# Exploring a nanobody against a Roseibium DUF4087 protein

The target is a DUF4087 domain-containing protein from Roseibium.

Target sequence: MDGNWKIFRAAGLSVFLTGALGSGWAAAAETRCGWIQNPTPGNWWFTDADETWTIRTQGTPWEPLGMDRIGDISAGDYRKSNGNYGYGCACAEADTSIYEGEPYITAIHSFTQIPLSRCDSDPALAQ

Starting nanobody, numbered sequentially: QVQLVESGGGLVQPGRSLRLSCAASGYPFSILYMAWYRQAPGKQRELVASIKHNGRTNYADSVKGRFTISRDNGKNTVYLQMNSLKPEDTAVYYCNVKPFGYWGQGTQVTVSS

Structure prediction before any mutation:
């Protein structure tokens, strides 16, 4: 709180000016492709080339905007790991944030499940 | 079911080494984020080292240069090589897996003369 006072005053003026540009404020949503993981009930993760993003975990009240766009990944090209739970391959347009040192997806604007071969063959997603 | 089994703890003299192992089963190991945490009595659990699916590592400042995290995807195992052990490293060490948020049972490391 106290350590941010000077930064807040300078940044506050900038934030309000950029916020006037409407929905463009949410920063450019990035398209990320990788593993969509639902290994157990209520636990969702997305692993791209750079990071393993938390979508939600059981026991927290928090989930990203647009969570329902993911849908039932077991209905697509999908690999089971625990009963009907498991993981698939997808591309998503999403907003991200770092909260308390942890990487999160904060919003999902689009989600497309794609063939597992796309992730299996991508060396950045190995293996 | 994902299962985590830690091993390799024990009682050692200061300046000695230990290697901790965490074997994971029940999920494709190569896509896992793996981390070691430790908790000394009366203290909060703290991150020691982590390794991502892409091999990128991170270390707490207190262990940099002394501890090395690594993974062997062929054995579904993550290791923590702990060199130059100090009494301050005494703790229960826990393995953690990110897609599940699960913790192992822990393995005790005690560094004392």
């Amino acid at each position: 709180m106290d350590g941010n006072w000077k930064i807040f005053r300078a940044a506050g003026l900038s934030v309000f000016l950029t916020g006037a540009l409407g929905s463009g404020w949410a920063a450019a949503a990035e398209t990320r492709c990788g593993w969509i993981q639902n290994p157990t009930p209520g636990n969702w993760w997305f692993t791209d080339a750079d990071e393993t993003w938390t979508i939600r975990t059981q026991g927290t009240p928090w989930e990203p905007l647009g969570m329902d766009r993911i849908g039932d990944i077991s209905a697509g090209d999908y690999r089971k790991s625990n009963g009907n739970y498991g993981y698939g391959c997808a591309c998503a347009e999403a907003d991200t944030s770092i909260y308390e040192g942890e990487p999160y997806i904060t919003a999902i604007h689009s989600f497309t499940q794609i063939p597992l071969s796309r992730c299996d063959s991508d060396p950045a997603l190995a293996q | 079911q994902v299962q985590l089994v830690e091993s390799g703890g024990g009682l050692v003299q200061p300046g000695r080494s230990l290697r901790l192992s965490c074997a994971a089963s029940g999920y494709p190991f190569s896509i896992l984020y793996m981390a070691w945490y430790r908790q000394a009595p009366g203290k909060q659990r703290e991150l020691v080292a982590s390794i991502k699916h892409n091999g990128r590592t991170n270390y707490a400042d207190s262990v940099k240069g002394r501890f090395t995290i690594s993974r062997d995807n062929g054995k579904n195992t993550v290791y923590l090589q702990m060199n130059s052990l100090k009494p301050e490293d005494t703790a229960v060490y826990y393995c953690n897996v990110k897609p599940f948020g699960y913790w192992g049972q822990g393995t005790q490391v005690t560094v004392s003369s």

All structures and binding effects here are computed, not measured, and may be mistaken.

## P99→L

What does leucine do in place of this CDR3 proline?

Prediction: The replacement is expected to boost binding greatly. Proline rests against target W45, while leucine reaches both W45 and T52, probably covering that surface more fully. This mutant becomes the template, the design on which further replacements are made.

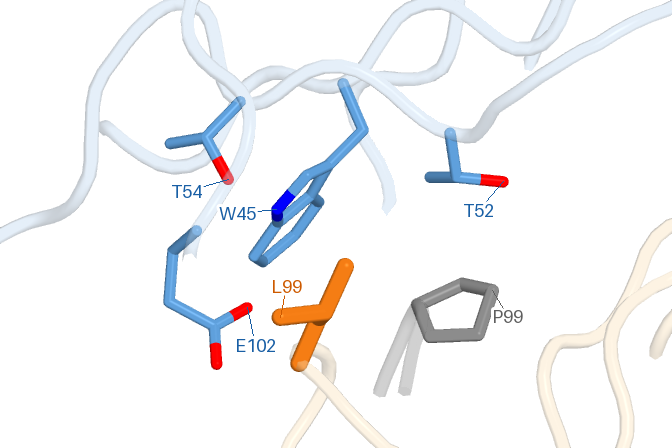
P99→L near target W45 and T52, with the old binder overlaid on the new pose: old side chain gray, new one orange, target residues blue. These views use one predicted model apiece and draw its polar contacts as dashes; a bond that most other predictions lack is treated as absent in the text.

## F100→Y

How does a hydroxyl on the neighboring ring fare?

Prediction: It is predicted to be very damaging. Tyrosine keeps phenylalanine's contacts with target P39 and W45 and adds a hydrogen bond to Q37, so the contacts do not explain the loss.

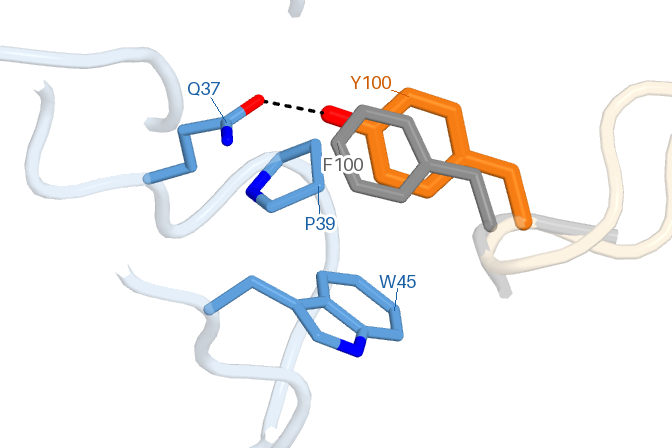
F100→Y beside target Q37, P39 and W45.

## P28→T + F100→Y

What if that tyrosine comes with a threonine in CDR1?

Prediction: The pair is predicted to diminish binding, though less than Y100 alone. T28 retains proline's packing against target Y87 and adds a hydrogen bond to it, while binder I31 also reaches Y87. These gains may partly offset Y100, which again bonds to target Q37.

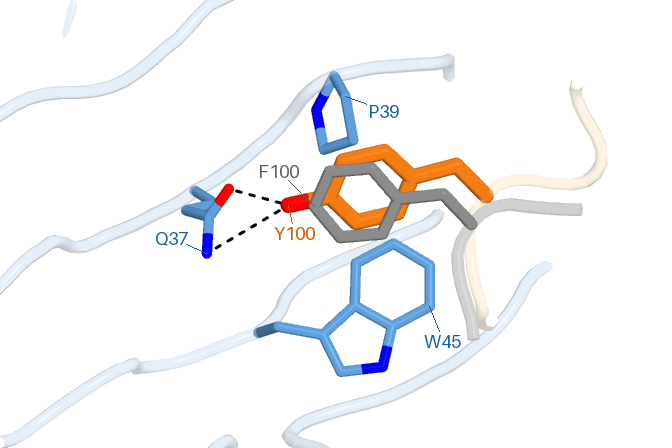
The pair's F100→Y replacement, with target Q37, P39 and W45.

## S30→I

Does a larger, nonpolar residue suit this CDR1 position?

Prediction: Modelled binding diminishes sharply. Serine only grazes target L125, and with isoleucine the nanobody has no reliable placement. A branched, greasy side chain may be hard to accommodate here.

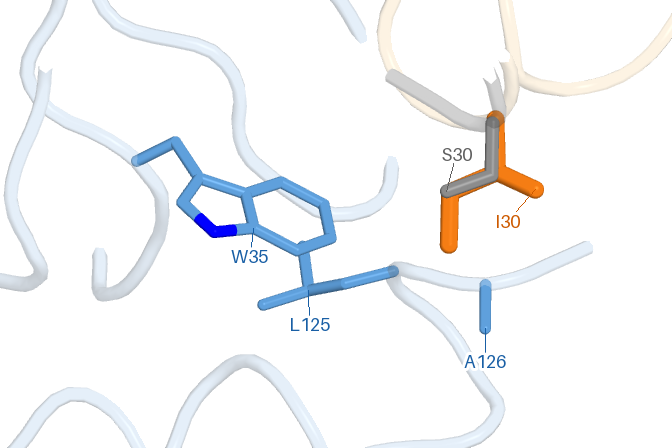
S30→I near target W35, L125 and A126.

## P28→T

What does threonine 28 do alone?

Prediction: On this template, it is predicted to be highly damaging. The nanobody shifts, and T28 loses proline's contact with target Y87. Binder Y27 also leaves Y87, H53 stops packing against target E51, and N54 loses its bond to the target's D50 backbone.

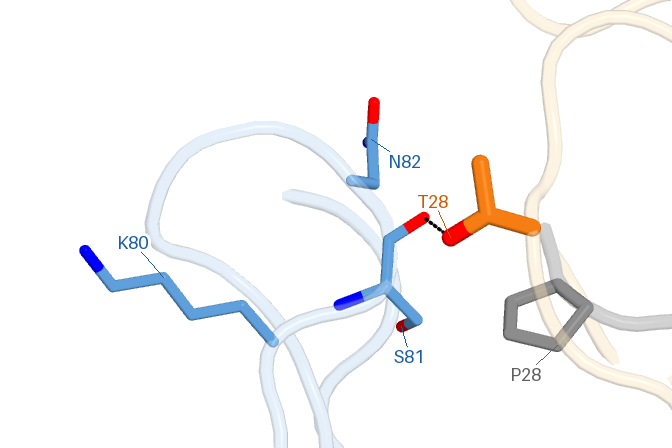
P28→T near target K80, S81 and N82, with the old binder overlaid on the new pose.

## P28→R + H53→L

How about arginine in CDR1 and leucine in CDR2?

Prediction: Together they are expected to diminish binding severely. Previously, P28 meets target Y87, while H53 lies against target T47 and E51 and bonds to the D48 backbone. Leucine's side chain cannot make that bond, but the mutant's position is uncertain and either replacement could be responsible.

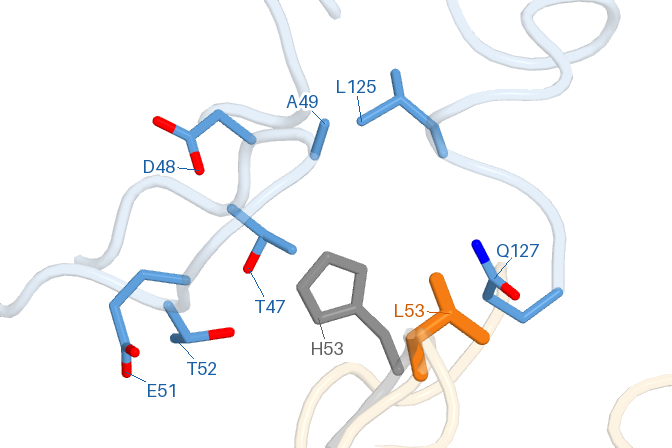
H53→L overlaid on the earlier pose, near target T47, D48 and E51.

## P28→I + K52→R

What follows from adding bulk at 28 while keeping the charge at 52?

Prediction: The combination is predicted to be damaging. I28 touches target W35 as well as Y87, and R52 preserves lysine's salt bridge to target E51 while adding packing. These extra contacts leave the decline unexplained.

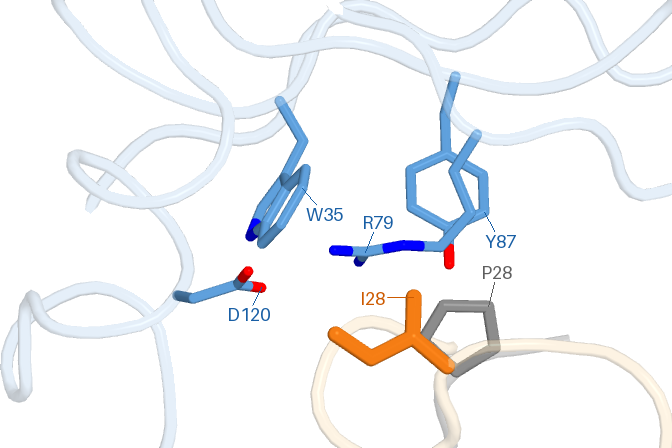
P28→I beside target W35 and Y87.

## I31→T + N54→Q

Do a polar residue at 31 and a longer amide at 54 suit the site?

Prediction: Computed binding falls steeply, with no dependable pose. In the template, I31 sits against target W35 and N54 bonds to the target backbone at A49 and D50. Less nonpolar surface or altered amide reach could each matter.

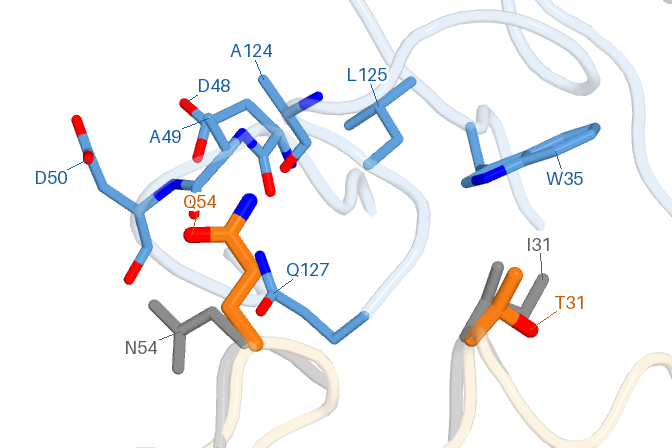
I31→T + N54→Q overlaid on the earlier pose, near target W35, A49 and D50.

## N54→I + Y102→Q

What happens when CDR2 loses an amide and CDR3 gains one?

Prediction: Binding is predicted to diminish. I54 trades asparagine's hydrogen bonds for packing against target D50, and Q102 loses tyrosine's faint contact with target T40. Binder H53 gains a bond to target T52, but L99 and F100 lose their respective contacts with target T52 and W45.

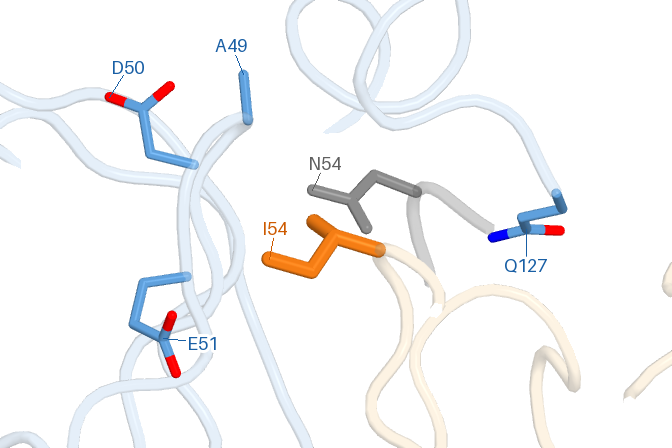
N54→I beside target A49, D50 and E51.

## N54→F

Can an aromatic ring stand in for this asparagine?

Prediction: The ring is predicted to be strongly damaging, and no convincing pose emerges. Phenylalanine cannot reproduce the side-chain bonds to the target's A49 and D50 backbone. Together with the glutamine and isoleucine mutants, this suggests a preference for a short polar group.

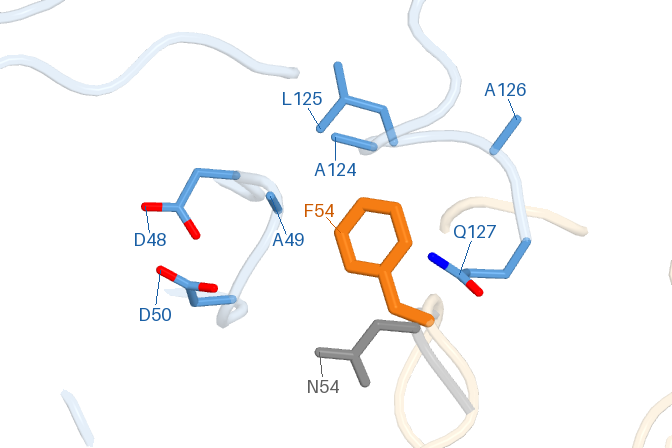
N54→F overlaid on the earlier pose, near target D48, A49 and D50.

## G26→Y

What does a large side chain bring to this CDR1 glycine?

Prediction: It is expected to diminish binding. Like glycine, tyrosine merely brushes target S81, and binder N54 loses its bond to the target's D50 backbone. The loop may depend on glycine's flexibility.

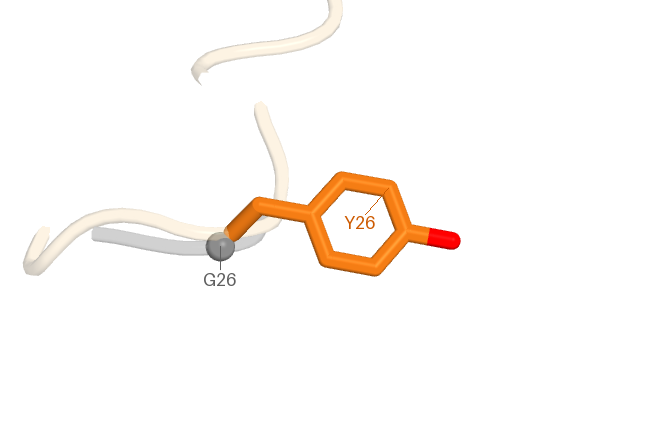
G26→Y, with no target residue close enough to draw.

## P28→E + F100→G

How does the binder respond to an acid at 28 and glycine at 100?

Prediction: This mutant is predicted to be very damaging and cannot be placed reliably. Glycine removes the ring that meets target P39 and W45, while glutamate puts a charge where proline meets target Y87. Their effects cannot be separated.

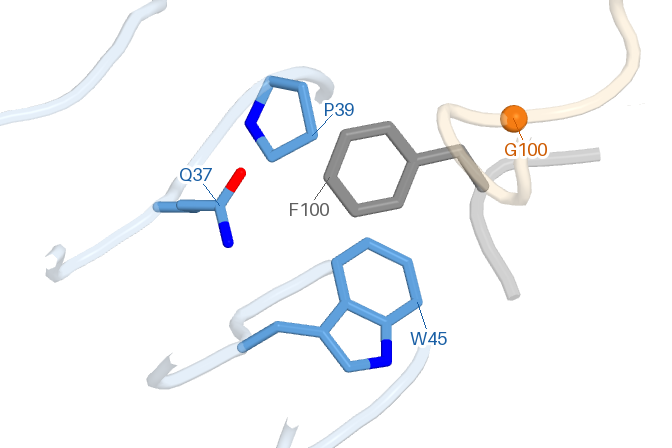
F100→G overlaid on the earlier pose, near target Q37, P39 and W45.

## Y33→E + F100→Y

What if tyrosine 100 is paired with glutamate in CDR1?

Prediction: The pair is predicted to be advantageous and becomes the template. Y100 meets target N43, W45 and Q58, where phenylalanine meets P39 and W45. Binder L99 exchanges target T52 for P39, and binder K98 gains a salt bridge to target E102.

Only E33 distinguishes this mutant from F100→Y alone, so it accounts for the turnaround. Its contacts do not show why: Y33 has no stable partner, and E33 sits near the like-charged target E51.

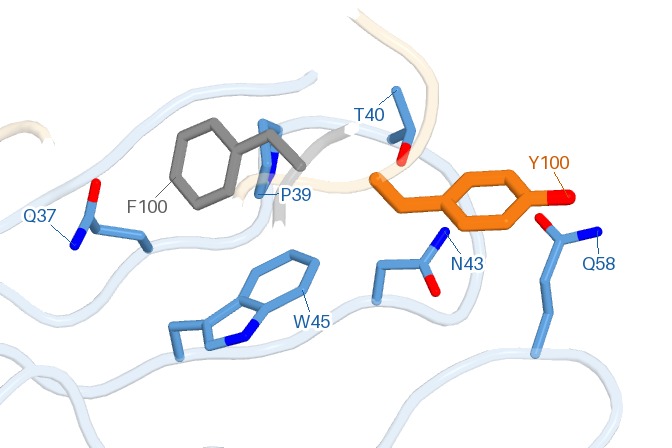
F100→Y among target P39, N43, W45 and Q58.

## Y27→K + K52→E

What comes of a positive charge at 27 and a negative one at 52?

Prediction: A large loss of binding is predicted, with no trustworthy pose. The mutant removes Y27, which bonds to target Q37 and nestles against Q37, P39, S81 and Y87. It also reverses the charge facing target E51.

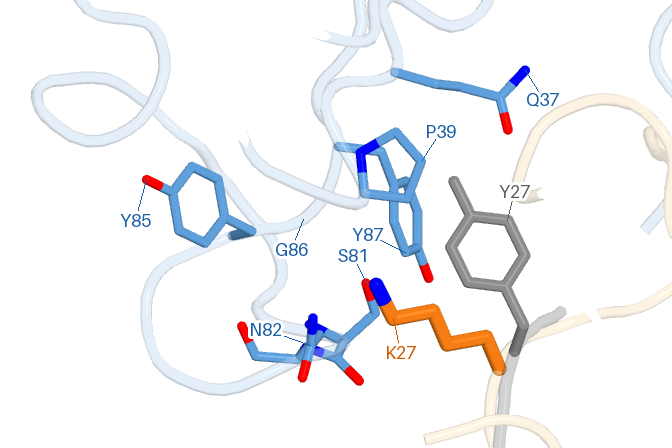
Y27→K overlaid on the earlier pose, near target Q37, P39, S81 and Y87.

## K52→E

Is the charge reversal tolerated by itself?

Prediction: It is predicted to be severely damaging, again leaving the pose unresolved. Lysine forms a salt bridge with target E51, so glutamate probably turns attraction into repulsion.

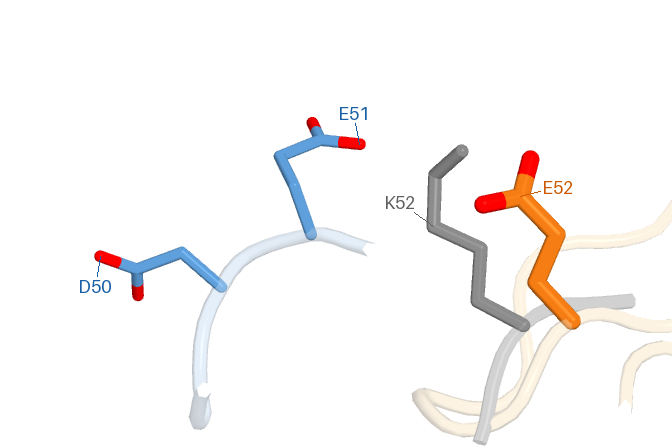
K52→E beside target D50 and E51.

## P28→T + Y100→F

With E33 present, how do threonine 28 and a restored phenylalanine fare?

Prediction: They are predicted to boost binding, making this the template. T28 adds hydrogen bonds with target R79 and Y87 to proline's packing against Y87. F100 keeps target W45 and leaves N43 and Q58 for P39. Binder Q1 and H53 gain backbone bonds to target S81 and Q127 respectively, and I31 reaches target T47. E33 no longer lies near target E51, although K98 loses its salt bridge and S30 its packing against target Q127.

This mutant differs from the lone P28→T mutant only by E33, so threonine's value appears to depend on its surroundings.

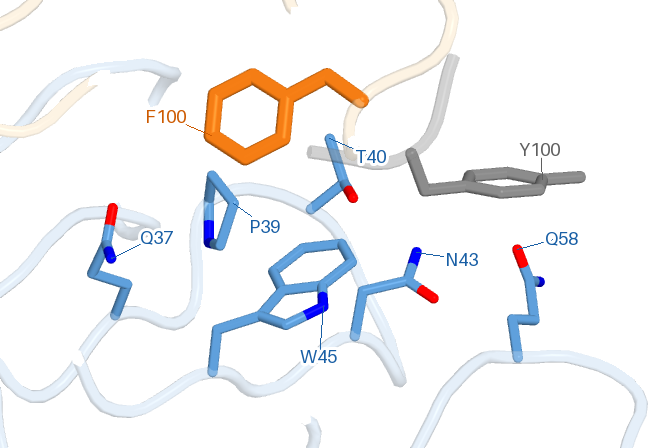
Y100→F among target P39, N43, W45 and Q58.

## T28→Y + S30→R

What do two larger CDR1 side chains do?

Prediction: Modelled binding diminishes. Y28 lies against target W35 and Y87, and both new residues bond to target D120, whereas S30 only skims L125 and A126. Losing threonine's hydrogen bonds, along with binder Q1's bond to target S81, may outweigh those gains.

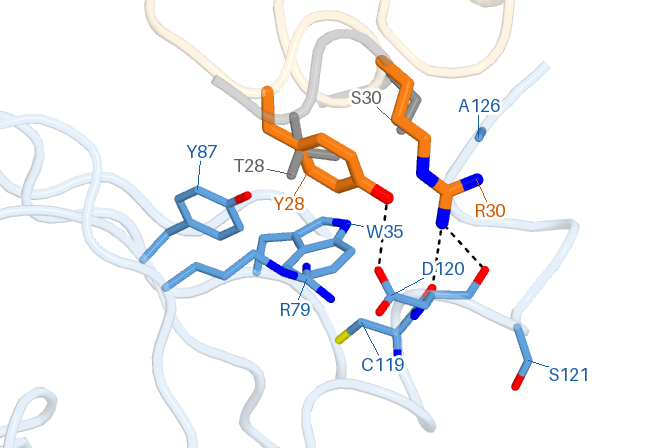
T28→Y + S30→R near target W35, R79, Y87 and D120.

## T28→S

Does threonine's methyl group matter?

Prediction: Removing it is predicted to be damaging. Serine still touches target Y87 but loses the hydrogen bonds to R79 and Y87, and the backbone bonds to target S81 and Q127 also disappear. Threonine's branch may hold its hydroxyl in position.

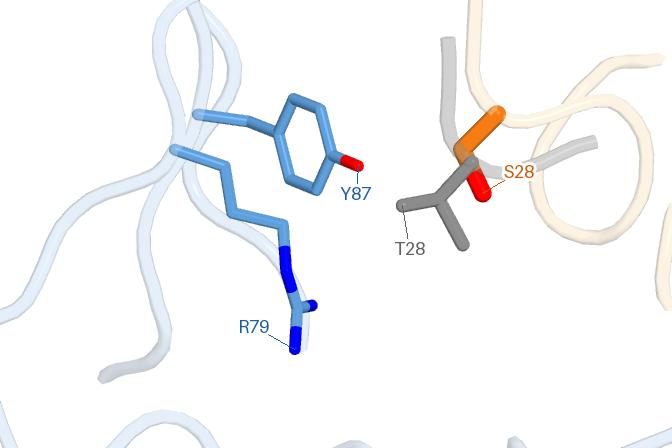
T28→S beside target R79 and Y87.

## The resulting design: P28→T + Y33→E + P99→L

The best design carries these three replacements. It has a confidently modelled interface and is predicted to bind far better than the starting nanobody.

Final sequence: QVQLVESGGGLVQPGRSLRLSCAASGYTFSILEMAWYRQAPGKQRELVASIKHNGRTNYADSVKGRFTISRDNGKNTVYLQMNSLKPEDTAVYYCNVKLFGYWGQGTQVTVSS

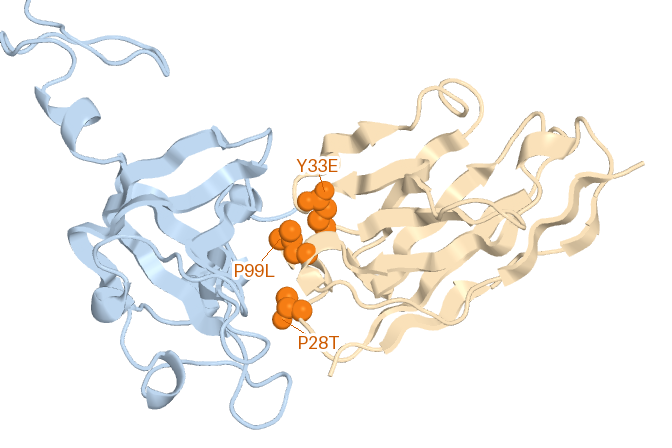
The whole complex, with the target pale blue, the binder pale orange and the side chains that differ from the start as orange spheres.

## What this target wants

The predictions favor nonpolar packing from CDR3, with L99 against target W45 and T52, and F100 against P39 and W45. In CDR1, they favor aromatic Y27 by target Q37, a small residue at 30 and nonpolar I31 by target W35, although Y27 and I31 are only replaced in pairs. T28 suits target R79 and Y87 when binder E33, whose role seems indirect, is present.

In CDR2, the predictions favor polar partners: positive K52 opposite target E51, with H53 and the short amide N54 bonding to the target backbone. They argue against reversing the charge at 52, adding bulk at 26, 30 or 54, and assuming that more contacts always boost predicted binding.